Molecular recognition of a DUF1858 domain by a helical minibinder

The target is a DUF1858 domain-containing protein from Bacillota, possibly a single domain of it: MAKITENTLIADCININPESPRILMSYGMHCLGCAMAHGETIGEAVSVHGQDLQELLEKLNEGVEE

The starting design is a minibinder of 85 residues: SAEELERRLVDSFVKYVKYGVDHGEVEMAREMMEGVMEHNSKRIVRRVLRRLIRIARRVIAENKEKREEKIEILRLFERFLREAQ

In silico complex, binder last:
Amino acid sequence: MAKITENTLIADCININPESPRILMSYGMHCLGCAMAHGETIGEAVSVHGQDLQELLEKLNEGVEE
Amino acid sequence: SAEELERRLVDSFVKYVKYGVDHGEVEMAREMMEGVMEHNSKRIVRRVLRRLIRIARRVIAENKEKREEKIEILRLFERFLREAQ
Repeated sequence: MAKITENTLIADCININPESPRILMSYGMHCLGCAMAHGETIGEAVSVHGQDLQELLEKLNEGVEE
Repeated sequence: SAEELERRLVDSFVKYVKYGVDHGEVEMAREMMEGVMEHNSKRIVRRVLRRLIRIARRVIAENKEKREEKIEILRLFERFLREAQ
């Protein structure tokens, strides 16, 4: 199964990890409807710097089979 | 096709908001659905809401946990659908 990267669309994350809504909101992404409607990737939607992006990606991939 | 892309987007919206329904998370469901409503056409919004209302009714019927919260979410979706007409 493909893992989630900075280039993965926000809209597609839930199809890879069903916990994506909780995880994304815990990192401050409260306007997910906007992000999905605009076709944003995780990298485009994240407003924080690289360390937090890496941690978010690690969380989104927990339990995701490669 | 444009119809296939729209269907995929609607499916993703439903899955994201459904997460809040399943867990009885009223504010999560509200915030997510408000974002969908603000950034999409009324036609798309109505498609999402009609599916979510059907889903919420099923979830309420099948599970007693946080039933009051899930009913509140259903009422919210019903109000949003009336507003989207």

The site is a largely helical face of the target, with nonpolar residues such as Ile14, Pro21, Leu24, Met25, Leu32 and Met36 alongside polar ones such as Asp12, Asn15, Glu19 and His30. The binder meets it with its first two helices and the loop that follows them. Every structure here is computed, and every effect on binding comes from a prediction model's assessment of the interface, with nothing measured. Each candidate is built from the best design so far, the incumbent, and compared with it.

The first candidate changes tyrosine 16 to phenylalanine, in the binder's first helix, and scores below the starting design. The tyrosine lies against the target's Ile14, Pro21, Leu24, Leu32 and Met36, and its hydroxyl forms a hydrogen bond to the backbone of Ile10. Phenylalanine keeps most of the packing, exchanging the target's Leu32 for Ala11, but has no hydroxyl. The missing bond is a likely cause, since a polar link in nonpolar surroundings can help to fix a ring in place.

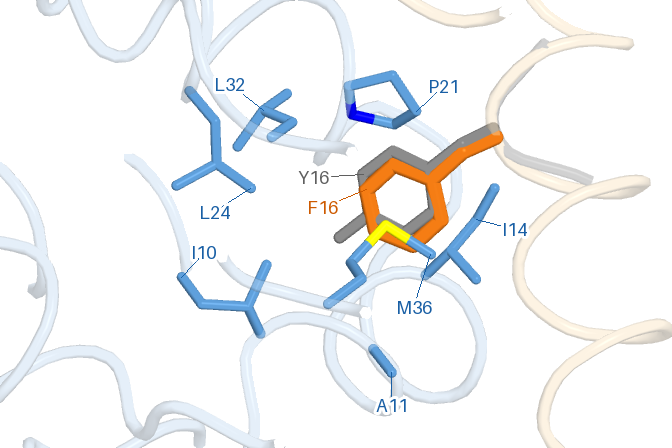
Tyrosine 16 to phenylalanine beside the target's Ile10, Ile14, Pro21 and Met36, with the old side chain gray, the new one orange and target residues blue. Here and below, any dashes link polar atoms that lie close in one sampled model; the text goes by what most predictions agree on, which may be fewer bonds.

Changing glycine 35 to lysine, in the second helix, puts the next candidate far below the incumbent. The glycine only grazes the target's Cys31, Gly33 and Cys34. Lysine presses against Cys31 and Gly33, while the binder's Tyr16 loses the target's Leu24 and the binder's Met32 shifts from the target's Met25 to Leu32. Glycine lets a helix approach its partner closely, and a long side chain here probably disturbs the fit nearby.

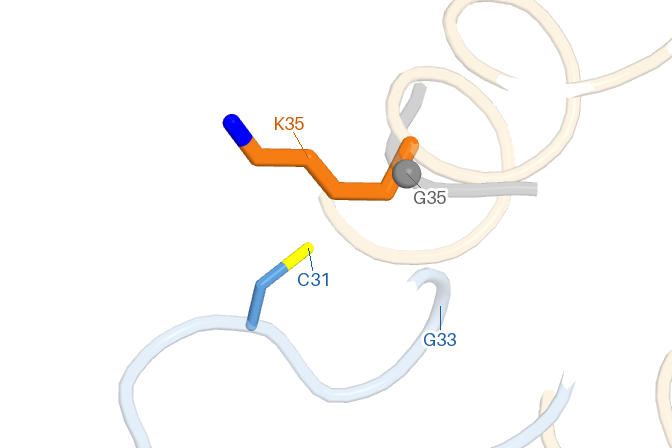
Glycine 35 to lysine, with the target's Cys31 and Gly33.

The mutation of tyrosine 19 to arginine, in the first helix, also scores far below the incumbent. The tyrosine rests on the target's Glu19, Pro21 and Arg22 and hydrogen bonds to Glu19. With arginine, the complex has no reliably predicted arrangement, so new contacts cannot be read. Arginine might pair with the glutamate, but it gives up a ring well suited to lying on proline and brings positive charge near the target's Arg22. Either could contribute.

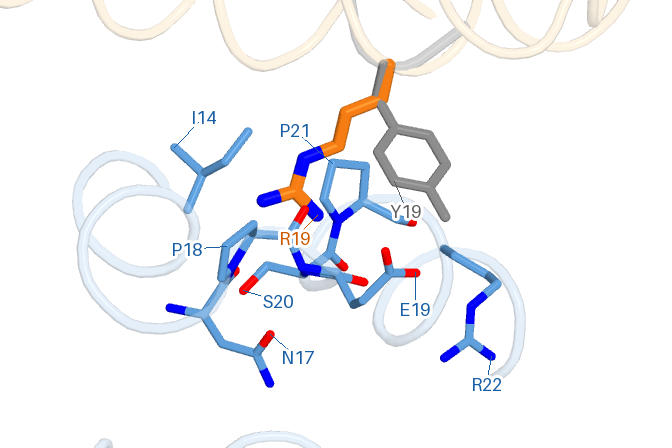
Tyrosine 19 to arginine, overlaid on the earlier design's pose, with the target's Glu19, Pro21 and Arg22.

A candidate combining leucine 9 to arginine with glutamate 31 to histidine scores about level with the incumbent, which stays in place. In the first helix, Leu9 lies against the target's Met36, whereas arginine only brushes Met36 and Ala37. In the second, Glu31 hydrogen bonds to the target's His30, which the new histidine scarcely reaches. Both interactions fade at no evident cost, suggesting that neither is central.

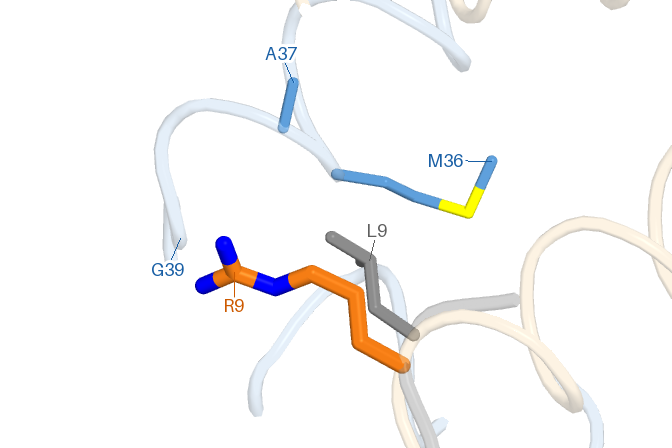
Leucine 9 to arginine, with the target's Met36, Ala37 and Gly39.

Lysine 15 to tyrosine, together with tyrosine 19 to arginine, scores far below the incumbent. The binder's Lys15, in the first helix, lays its chain along the target's Ile14 and hydrogen bonds to Asn15. Once again the model cannot place the binder with confidence. Arginine at position 19 has that effect alone, so this candidate says little about tyrosine at position 15.

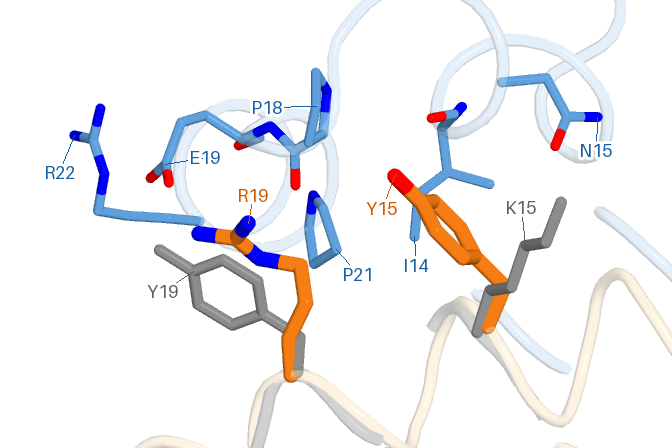
Lysine 15 to tyrosine and tyrosine 19 to arginine, overlaid on the earlier design's pose, with the target's Ile14, Asn15, Glu19 and Pro21.

With glutamate 31 to alanine alone, the candidate scores on a par with the incumbent and is not kept. The hydrogen bond to the target's His30 disappears, leaving only a faint touch on Met25. Cutting a side chain back to a methyl group is a direct test of its worth, and this bond appears dispensable, perhaps because water can satisfy both partners as well.

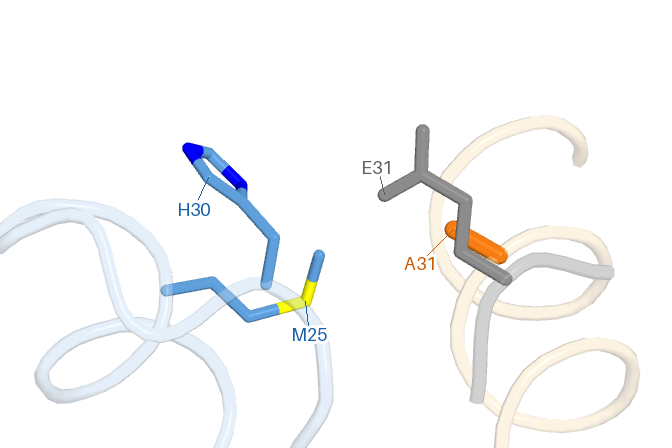
Glutamate 31 to alanine, with the target's Met25 and His30.

Glutamate 31 to tyrosine likewise scores about the same as the incumbent. The ring packs against the target's Met25 and His30, and a hydrogen bond to the His30 backbone replaces the glutamate's bond. The interface looks fuller, yet predicted binding hardly moves. This position seems to accept small and large residues alike, and the glutamate remains.

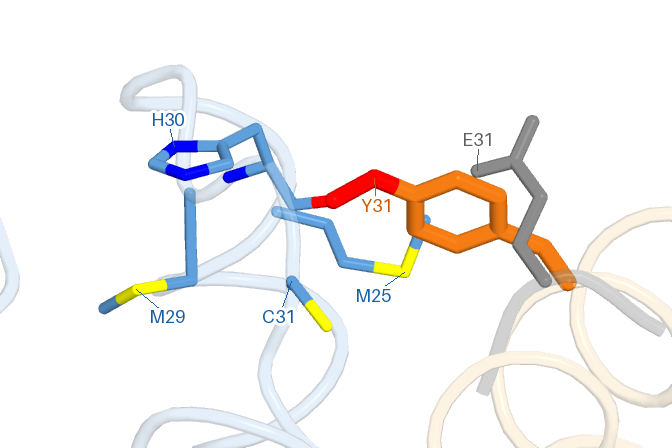
Glutamate 31 to tyrosine, with the target's Met25, Met29, His30 and Cys31.

The candidate carrying serine 12 to arginine scores below the incumbent. In the first helix, the serine sits against the target's Ala11 and hydrogen bonds to its backbone. Arginine still touches Ala11 and forms a salt bridge with the target's Asp12, but the backbone bond is gone. A charge pair on a long, flexible chain appears to be a poor exchange for a short hydrogen bond where the two proteins come close.

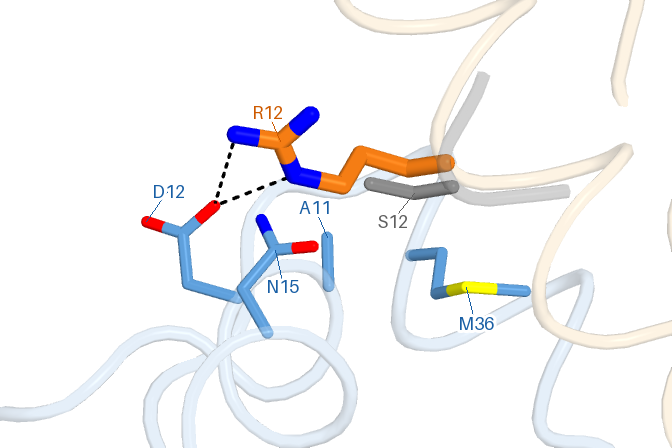
Serine 12 to arginine, with the target's Ala11, Asp12, Asn15 and Met36.

Serine 12 to proline, paired with tyrosine 16 to tryptophan, falls below the incumbent as well. Proline makes only glancing contact with the target's Ala11 and Met36, and it tends to strain a helix. Tryptophan covers the nonpolar patch broadly and reaches the target's Ile10 and Ser20. The hydrogen bonds to the backbones of Ile10 and Ala11 are both lost, however, and the decline cannot be divided between the mutations.

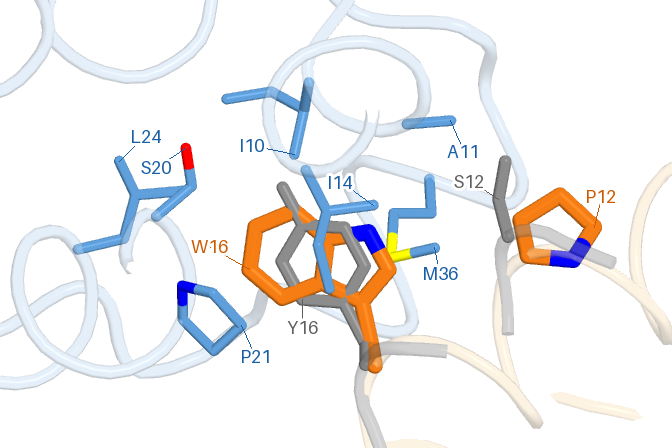
Serine 12 to proline and tyrosine 16 to tryptophan, with the target's Ile10, Ala11, Ser20 and Met36.

The next candidate joins glutamate 31 to aspartate with asparagine 40 to lysine, in the loop after the second helix. It scores above the incumbent and replaces it. Neither new side chain holds a steady contact with the target, so the bond to its His30 and a light touch on its Ala37 are given up. Elsewhere, the binder's Ser12 gains a hydrogen bond to the target's Asn15, and the binder's Met32 moves from the target's Pro21 to Leu32 and Met36. The binder's Tyr16 and His39 lose the target's Leu32 and Cys34, respectively. A small resettling of the binder may be responsible, but the contacts give no clear explanation, and neither mutation can be credited alone.

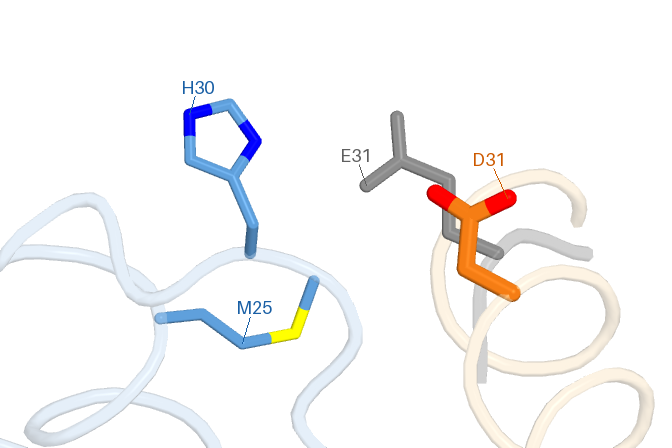
Glutamate 31 to aspartate, with the target's Met25 and His30.

Against this new incumbent, lysine 15 to tryptophan scores far below. Tryptophan packs on the target's Ile14 and Asn15 but does not reproduce the lysine's hydrogen bond to Asn15. The binder's Ser12 also loses its bond to that asparagine, and the binder's Tyr19 no longer packs against the target's Glu19. The site seems to suit a slender chain with a polar tip, while a rigid double ring may unsettle its neighbours along the helix.

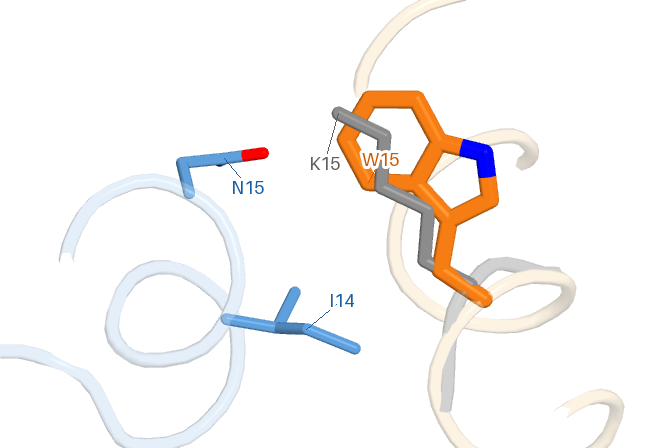
Lysine 15 to tryptophan, with the target's Ile14 and Asn15.

Phenylalanine 13 to methionine, in the first helix, scores above the incumbent and is carried forward. Both side chains lie against the target's Met36 and Ala37. The binder's Tyr16 regains the target's Leu32, while the binder's Met32 draws away from the target's Leu32 and Met36. Since position 13 keeps its partners, the gain may lie in the quality of fit, as a flexible methionine can follow a surface that a flat ring cannot.

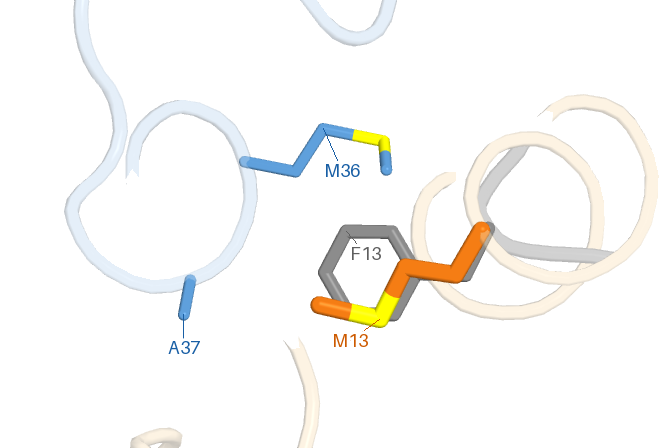
Phenylalanine 13 to methionine, with the target's Met36 and Ala37.

A candidate with serine 12 to threonine and methionine 32 to leucine scores below the incumbent. Threonine packs against the target's Ala11 and Met36, but despite its hydroxyl it makes neither the serine's bond to the Ala11 backbone nor that to Asn15. In the second helix, leucine settles on the target's Met25 and Leu32, which the methionine only skims. The binder's Leu9 and Met28 also gain packing, while its Tyr16 loses some with the target's Ile10. The lost hydrogen bonds would fit the other results at position 12, although the leucine may share the cost.

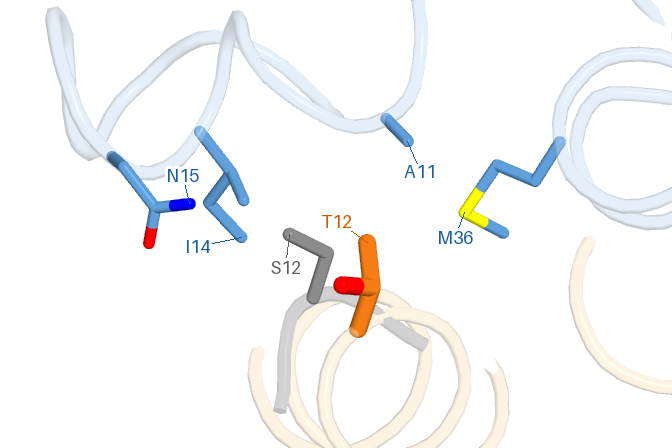
Serine 12 to threonine, with the target's Ala11, Ile14, Asn15 and Met36.

Tyrosine 16 to methionine also comes in below the incumbent. Here the tyrosine spans the target's Ile10, Ala11, Ile14, Pro21, Leu24, Leu32 and Met36, and still bonds to the Ile10 backbone. Methionine retains only Ile14, Pro21 and Met36, with no hydrogen bond. The residue that suits position 13 apparently lacks the breadth and the polar tip needed at position 16.

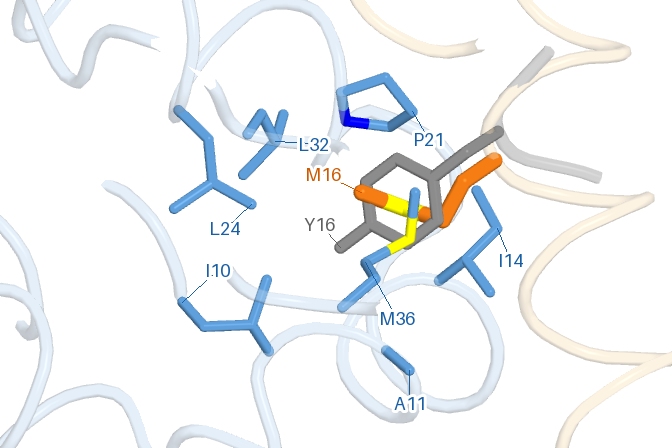
Tyrosine 16 to methionine, with the target's Ile10, Ile14, Pro21, Leu24 and Met36.

Together, leucine 9 to phenylalanine and tyrosine 16 to leucine score far below the incumbent. Phenylalanine gains a hold on the target's Ala37, where the old leucine only grazes Ala11 and Met36. Leucine at position 16 keeps the target's Ile14, Pro21, Leu32 and Met36 but loses Ile10, Ala11, Leu24 and the backbone bond. The binder's Ser12 parts from the target's Ala11, and its Met13 slips from the target's Ala37 to Gly33, suggesting a shift of the first helix.

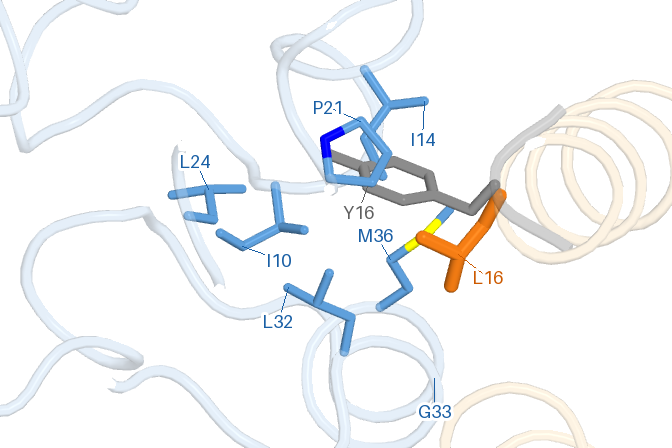
Tyrosine 16 to leucine, in the double mutant, with the target's Ile10, Ile14, Pro21, Leu32 and Met36.

On its own, tyrosine 16 to leucine still scores far below the incumbent, so this mutation suffices for a large drop. Leucine keeps the same partners as in the double mutant and again lacks the bond to the target's Ile10 backbone, while the binder's Tyr19 loses its packing on the target's Glu19. The contacts do not show why leucine costs more than methionine, though its shorter, branched shape may adapt less readily.

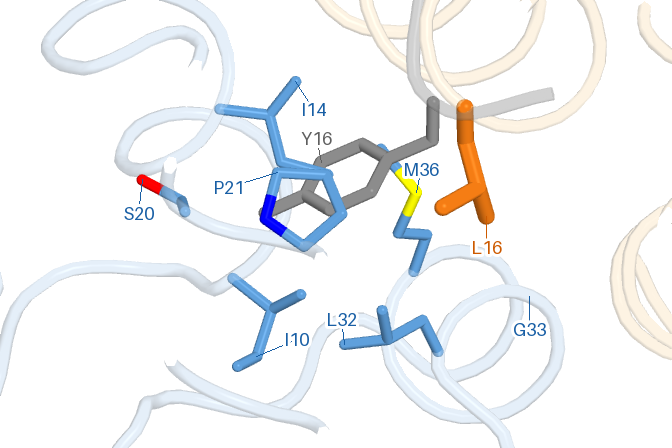
Tyrosine 16 to leucine alone, with the target's Ile10, Ile14, Pro21, Leu32 and Met36.

The best design overall carries phenylalanine 13 to methionine, glutamate 31 to aspartate and asparagine 40 to lysine. It scores far above the starting design, and its interface is predicted with confidence.

Its sequence is: SAEELERRLVDSMVKYVKYGVDHGEVEMARDMMEGVMEHKSKRIVRRVLRRLIRIARRVIAENKEKREEKIEILRLFERFLREAQ

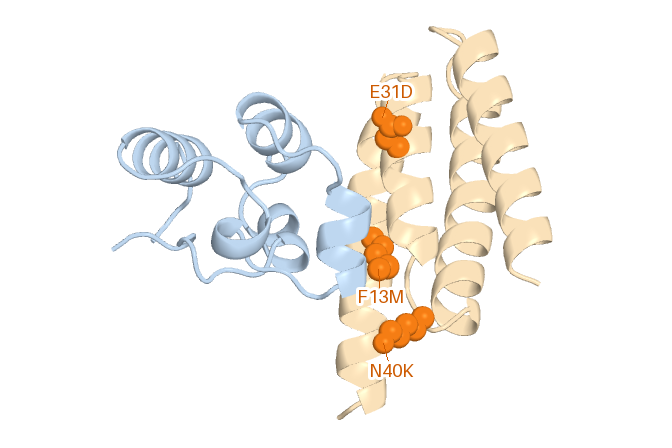
The final complex, with the target pale blue, the binder pale orange and the side chains that differ from the start as orange spheres.

For this target, the predictions favor a binder whose first helix combines nonpolar packing with well-placed hydrogen bonds. Tyrosine at position 16 covers the patch around the target's Ile14, Pro21, Leu24 and Met36 and bonds to the Ile10 backbone. Serine at position 12 bonds to the target's Ala11 backbone and Asn15, lysine at 15 runs along Ile14 to Asn15, and tyrosine at 19 rests on Glu19, Pro21 and Arg22. Position 13 does better with flexible methionine than with phenylalanine against the target's Met36 and Ala37.

Beyond that helix, the binder's Met28 meets the target's Met25, its Glu38 meets Cys34 and His38, and its His39 meets Ala37, though none of these is tested by mutation. Position 31 is tolerant, and aspartate there is favored in combination with lysine at 40. The predictions count against a long side chain in place of the binder's Gly35, tryptophan at 15, arginine at 19, and replacements at 12 or 16 that give up the hydrogen bonds to the target's backbone, even when they add contacts elsewhere.